Interviewer: The starting design is a 72-residue minibinder against a DUF4157 domain-containing protein from unclassified Chloroflexota.

The target sequence is MARPGRGYDRAVITAHRVHVVPRLRRIGRAMLIRDWLAITIGRDIWTWRALSDAELAHELEHVRQWQRYGPLFIPRYARASWRAARAGGHWYRDNAFEVAARAAAGG

The binder starts as MSPEEIMAQMKRELIEAFKNIYEDYKKTGSVSNVVDKSIETIVEGIKKYGPPAFLFAATLFSEFLAEISKSQ

Computed backbone of the complex, before any changes:
């Protein structure tokens, strides 16, 4: 009886490109983020290793965030990081945009 | 220095770094050098300026590599 909602359909049709560049791993090390994998700019996903389906779903939420806000995503992301740090959390892990992307990946 | 002045300095510094990488690319044609130098720039930006440098420098990187990829 129940049918998938519109949010489910949007996840299926998000255009993107994946670029695997192993040297990018240095960025996570510099940020002291052990499990850092990828960064998404617009529709371009830059990663240091291949993505699982869940990991891709995470990055696709970032693609949708870029589509929603365009270049204004940059200052909005910075503000979200500042808010997270101010609340005693981590500027990356507790950034609201990162929280949303983890939720899109199933948790 | 105010937060706004620090941010402007960071942006100028990162933009100049990527302009220099582009000038090197015009001379050498080396995509590998562009990738290496761009990653180095991102890492140094993070060390010096922290989180604001991460997304800004990565944006410059992505735009730059996308442009170079079209010319290949």
């Amino acid at each position: 009886m129940a049918r998938p909602g519109r949010g489910y359909d949007r996840a299926v049709i998000t255009a993107h490109r994946v670029h695997v560049v192993p040297r990018l791993r240095r960025i996570g090390r510099a940020m002291l983020i052990r499990d850092w994998l990828a960064i998404t700019i617009g529709r371009d996903i830059w990663t240091w290793r291949a993505l699982s389906d869940a990991e891709l779903a995470h990055e696709l939420e970032h693609v949708r965030q870029w589509q929603r806000y365009g270049p204004l995503f940059i200052p909005r992301y910075a503000r979200a990081s500042w808010r997270a740090a101010r609340a005693g959390g981590h500027w990356y892990r507790d950034n609201a945009f990162e929280v949303a992307a983890r939720a899109a990946a199933g948790g | 220095m105010s937060p706004e002045e620090i941010m402007a300095q960071m942006k100028r510094e990162l933009i100049e770094a990527f302009k220099n990488i582009y000038e090197d690319y015009k001379k050498t044609g080396s995509v590998s050098n562009v990738v290496d130098k761009s990653i180095e720039t991102i890492v140094e930006g993070i060390k010096k300026y922290g989180p604001p440098a991460f997304l800004f420098a990565a944006t410059l990187f992505s735009e730059f590599l996308a442009e170079i990829s079209k010319s290949q």

How does it sit?

Designer: Every structure and binding effect here is inferred by computation, not measured. The binder uses its second and third helices. On helix 2, I39, I42, V43 and I46 lie along the target's helical stretch from R23 to M31, and D36 forms a salt bridge with target R23. On helix 3, P51, F54 and L55 meet hydrophobic target residues including M31, Y77 and W91, while F61, S62 and L65 gather around target strand residue W46.

Interviewer: What happens with L55F, at a leucine touching target I74 and Y77?

Designer: The modelled interface is about as good as before, so the start remains the parent, the design on which the next mutant is built. The phenylalanine keeps Y77 and trades I74 for target W91, possibly an even exchange.

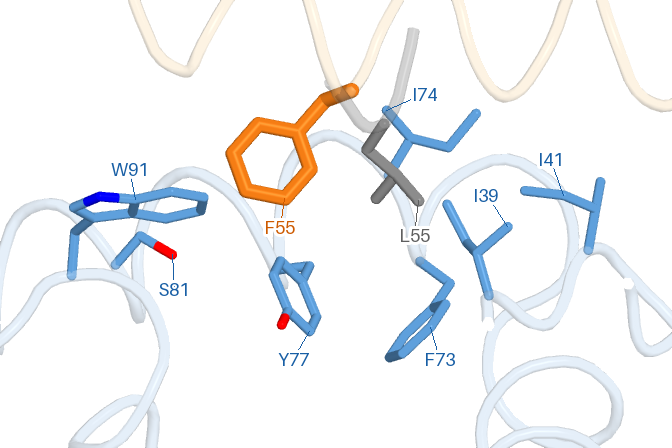
Binder L55F near target I74, Y77 and W91, with the old side chain gray, the new one orange and target residues blue. Each close-up shows one of several predicted models, with close polar atoms joined by dashes; the discussion ignores those that don't recur across predictions.

Interviewer: And L55F/S69K, which also replaces a helix 3 serine with no stable target contact?

Designer: The pair is predicted to strengthen binding and becomes the parent. Here F55 lies against target I39, I74 and Y77, while K69 finds no lasting partner. Since L55F alone is neutral, the lysine seems to matter, alone or in combination, though its contacts don't show how.

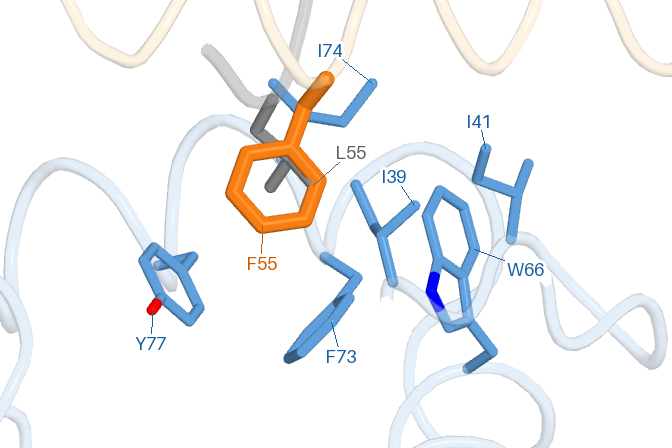
Binder L55F among target I39, I74 and Y77.

Interviewer: Binder I42 rests against target I27. What does I42L do?

Designer: It is inferior by the score and is dropped. Leucine still reaches I27, but binder V43 loses that contact, while binder T59 gains one with target I74. Moving the side chain's branch point may disturb the neighboring packing.

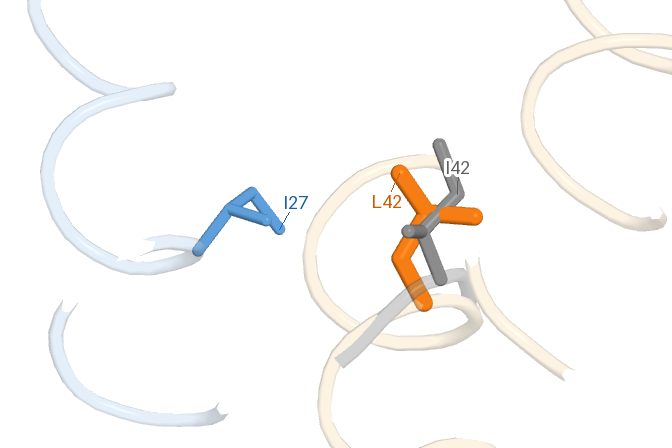
Binder I42L beside target I27.

Interviewer: One turn earlier, binder I39 sits against target R23 and L24. How does I39W fare?

Designer: The modelled interface deteriorates sharply, and the binder can no longer be placed reliably. That leaves no contacts to read, but tryptophan may be too bulky where the two helices meet.

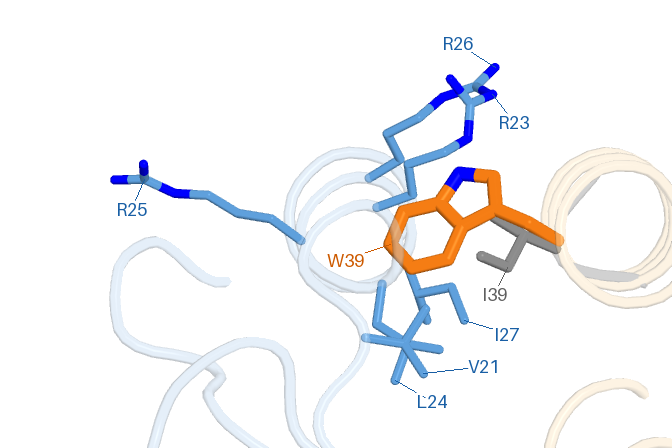
Binder I39W laid onto the parent's pose, near target R23, L24 and I27.

Interviewer: What about I39K, facing the same two residues?

Designer: The calculation strongly disfavors it and yields no trustworthy arrangement. Lysine is more flexible, but it would bring a positive charge beside target R23 and probably covers L24 poorly.

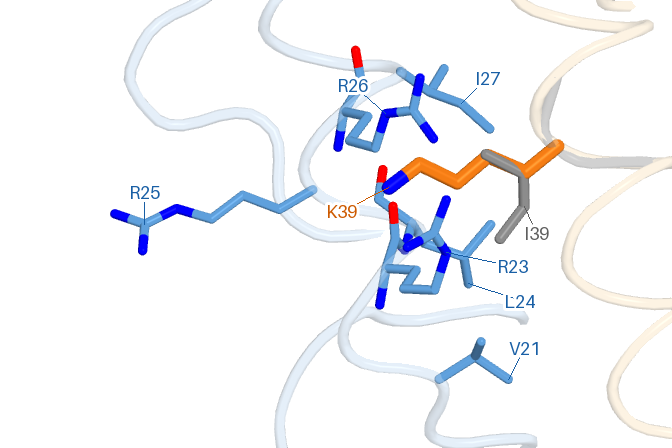
Binder I39K overlaid on the parent's pose, with target R23, L24 and R26.

Interviewer: I39D/L65F changes that isoleucine along with the helix 3 leucine touching target W46. What follows?

Designer: This mutant is predicted to weaken binding greatly, and its placement is uncertain. Aspartate could in principle pair with target R23, but it gives up hydrophobic surface. The effect of L65F can't be separated from that.

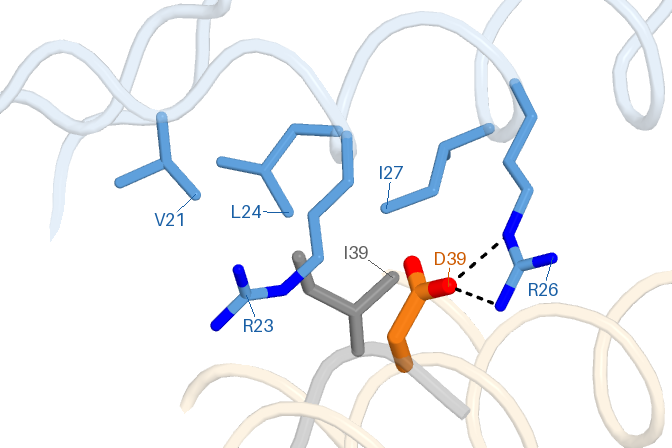
Binder I39D near target R23, L24 and R26.

Interviewer: And I39Q/F54Y? In the parent, F54 on helix 3 contacts target I27, M31, W36 and I39.

Designer: It is far inferior by the score, with no dependable model of the complex. Both substitutions put polar groups at largely hydrophobic contacts, so either or both could be responsible.

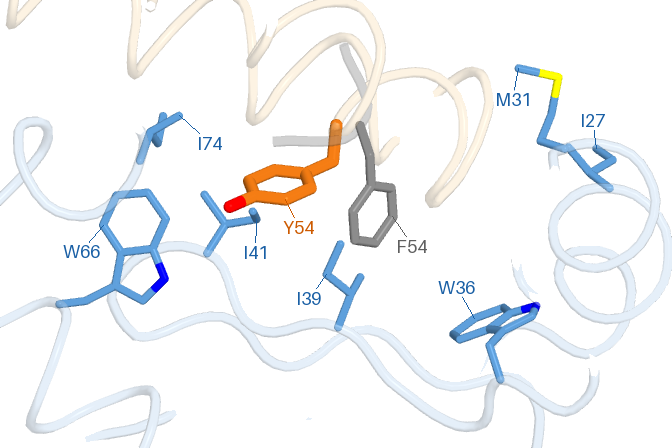
Binder F54Y among target I27, M31, W36 and I39.

Interviewer: Suppose that phenylalanine alone changes, as F54W?

Designer: The modelled interface deteriorates, so F54 stays. Tryptophan touches the same four target residues, so the contacts don't explain the loss. Perhaps the larger ring fits less comfortably among them.

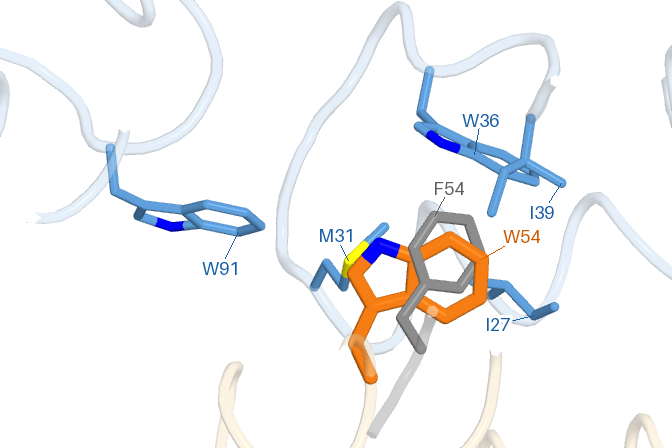
Binder F54W with target I27, M31, W36, I39 and W91.

Interviewer: Back at the binder's contact with target R23 and L24, what does I39L give?

Designer: It is heavily disfavored by the calculation, and no clear binding mode emerges. Leucine matches isoleucine in size and is similarly hydrophobic, which suggests that shape matters here, perhaps isoleucine's branch close to the backbone.

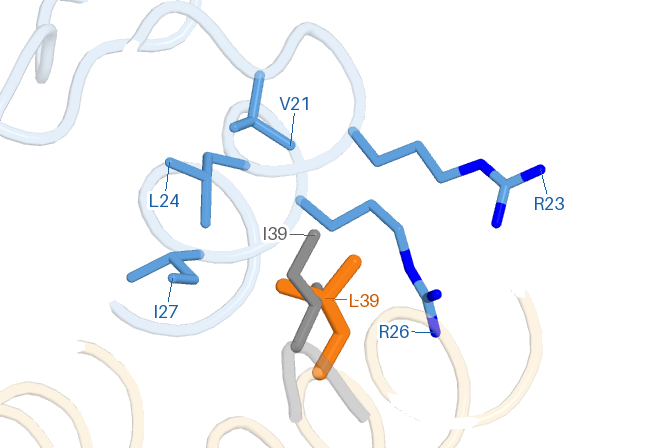
Binder I39L near target V21, R23, L24 and I27.

Interviewer: How about I39H/F55V, which also replaces the ring lying against target I39, I74 and Y77?

Designer: Binding is predicted to weaken markedly, again without a reliable placement. Histidine is flatter and more polar than isoleucine, and valine has less reach than phenylalanine. Either might hurt, but this mutant isolates neither.

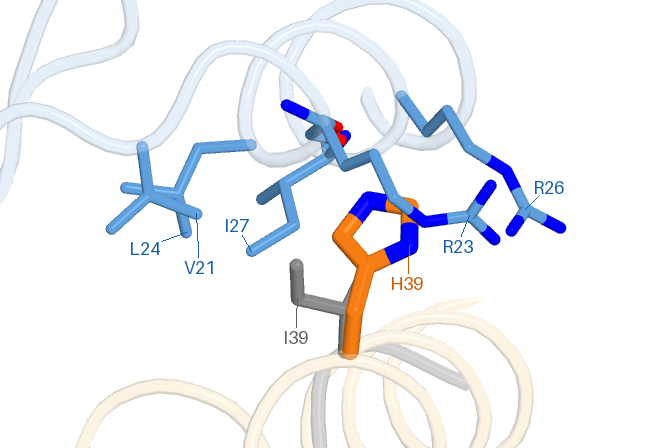
Binder I39H superposed on the parent's pose, near target R23, L24 and I27.

Interviewer: Next to binder I39, E40 forms salt bridges with target R23 and R26. What happens with I39L/E40D?

Designer: It is inferior to the parent by the score and isn't kept. L39 contacts target R23, L24 and I27, while the shorter D40 bridges only to R26. The loss is smaller than with I39L alone, so aspartate may help accommodate the leucine, although the parent's pair is still preferred.

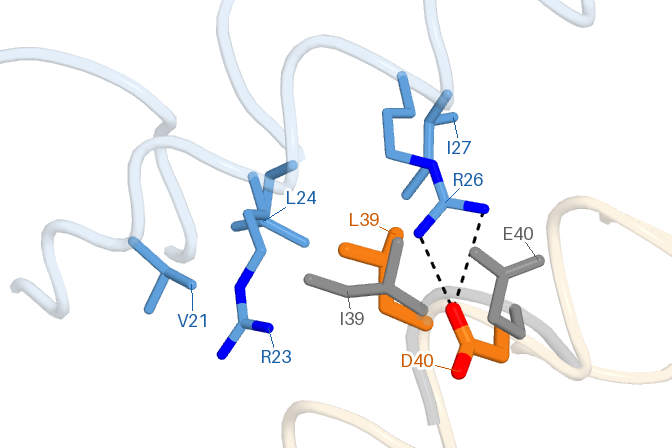
Binder I39L/E40D beside target R23, L24, R26 and I27.

Interviewer: Early in helix 3, P51 touches target W91. What does P51L do?

Designer: The modelled interface improves greatly, and this mutant becomes the parent. Leucine keeps W91 and adds target M31, while binder I39 gains target I27. The longer side chain probably fills space between M31 and W91, and removing proline may also let the helix settle differently.

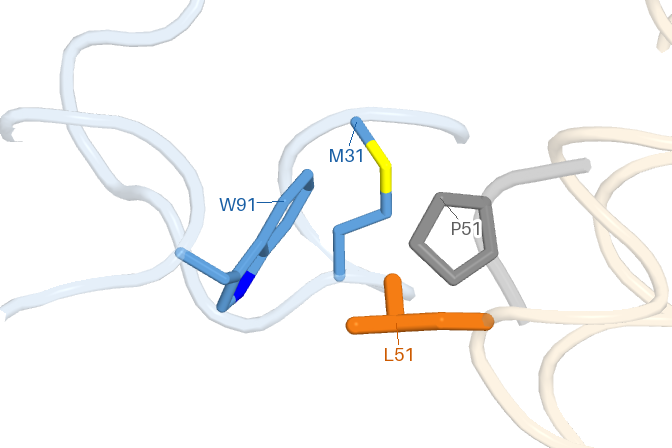
Binder P51L with target M31 and W91.

Interviewer: And F64V, at a helix 3 position with no persistent target contact?

Designer: The calculation favors it, and it is carried forward. Valine has no regular partner on the target either, but binder S62 gains a contact with target I41. The benefit may be indirect, through the packing of the binder's own helices.

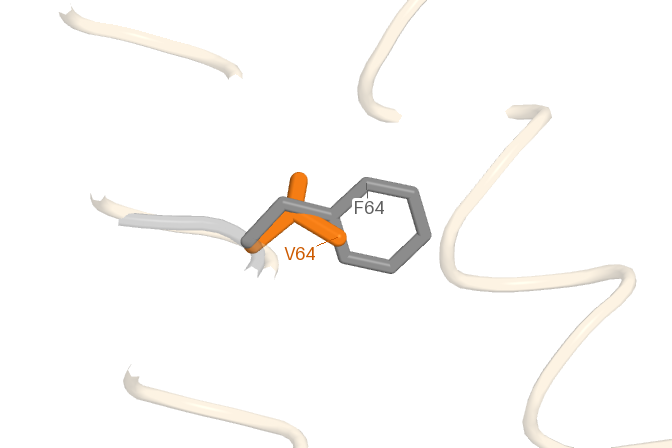
Binder F64V, with no target residue near enough to be drawn.

Interviewer: In this parent, E40 pairs with target R23, and F54 contacts target I27, M31 and I39. What about E40A/F54A?

Designer: That is predicted to weaken binding substantially. A40 only grazes target R26, and A54 hardly reaches M31. Binder I46 also loses M31, and a salt bridge that this parent makes between binder K69 and target D44 disappears. Lost packing and lost charge pairing could both contribute.

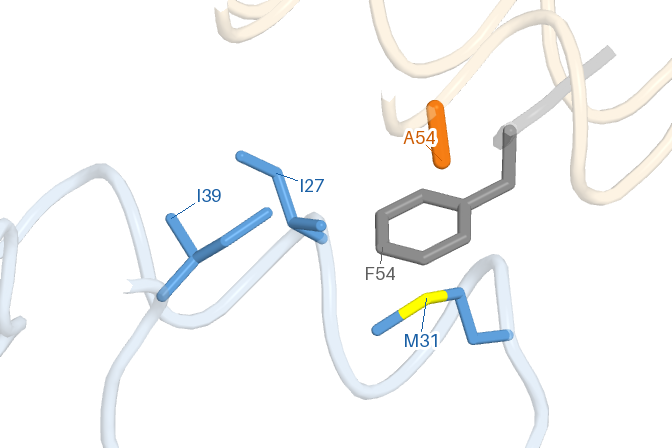
Binder F54A facing target I27, M31 and I39.

Interviewer: What if E40 stays and the same ring is replaced through F54T?

Designer: The modelled interface deteriorates severely. Threonine just brushes target M31, and the bridge from binder K69 to target D44 is again lost. Changing F54 is therefore enough for a large loss, probably because a small side chain leaves the hydrophobic patch uncovered.

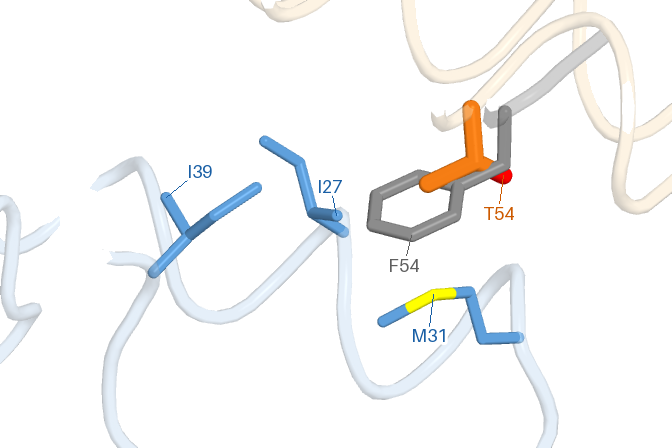
Binder F54T facing target I27, M31 and I39.

Interviewer: Binder I39 now touches target R23, L24 and I27, beside E40's bridge to R23. How does I39W/E40W fare?

Designer: It is far inferior by the score, and the binder has no convincing position on the target. I39W alone does similar harm in an earlier parent, so it may be sufficient here, leaving the cost of E40W unknown.

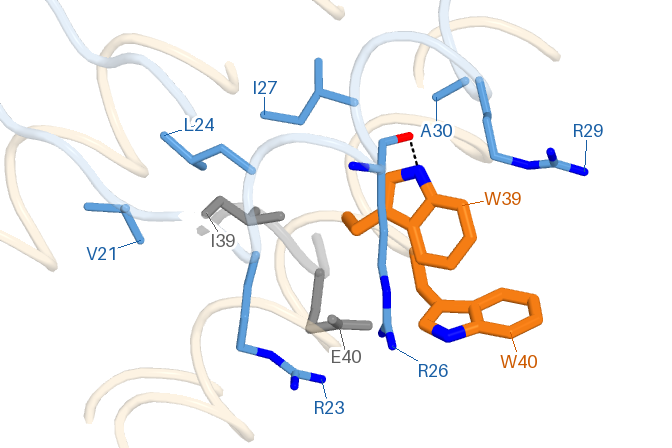
Binder I39W/E40W laid onto the parent's pose, near target R23, L24, R26 and I27.

Interviewer: Which design comes out best overall?

Designer: The one carrying P51L/L55F/F64V/S69K. It is far superior to the start by the score, and its interface is predicted with confidence.

Its sequence is MSPEEIMAQMKRELIEAFKNIYEDYKKTGSVSNVVDKSIETIVEGIKKYGLPAFFFAATLFSEVLAEIKKSQ

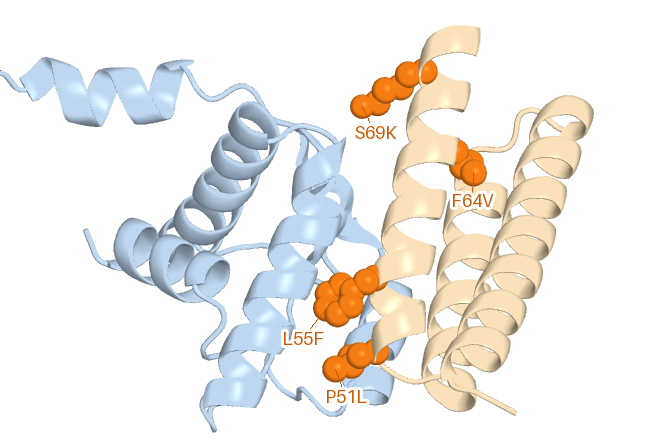
The whole final complex, with the target pale blue, the binder pale orange and the side chains of P51L/L55F/F64V/S69K as orange spheres.

Interviewer: So what does this target want from a binder?

Designer: The predictions favor closely fitted hydrophobic side chains, flanked by complementary charges. On binder helix 2, that means isoleucine at 39 against target R23, L24 and I27, and isoleucine over leucine at 42. Binder V43 and I46 extend that surface toward target M31, while the acidic D36 and E40 pair with target R23.

On helix 3, they favor leucine over proline at 51, reaching target M31 and W91, and phenylalanine at 54, covering target I27, M31 and I39. Binder F55 ends up against target Y77, A78 and W91, though it brings no gain alone, and binder F61 and L65 cover target W46. Valine is preferred to phenylalanine at 64, apparently indirectly. Lysine at 69 can pair with target D44, but it also lies near the like charge of target R17, so its role is less certain.

The calculations argue most against replacing binder I39, since every mutant that does so fares worse, even with leucine. They also disfavor shrinking binder F54 and, less strongly, enlarging it. At both positions, the target appears to need a particular shape as well as a hydrophobic side chain.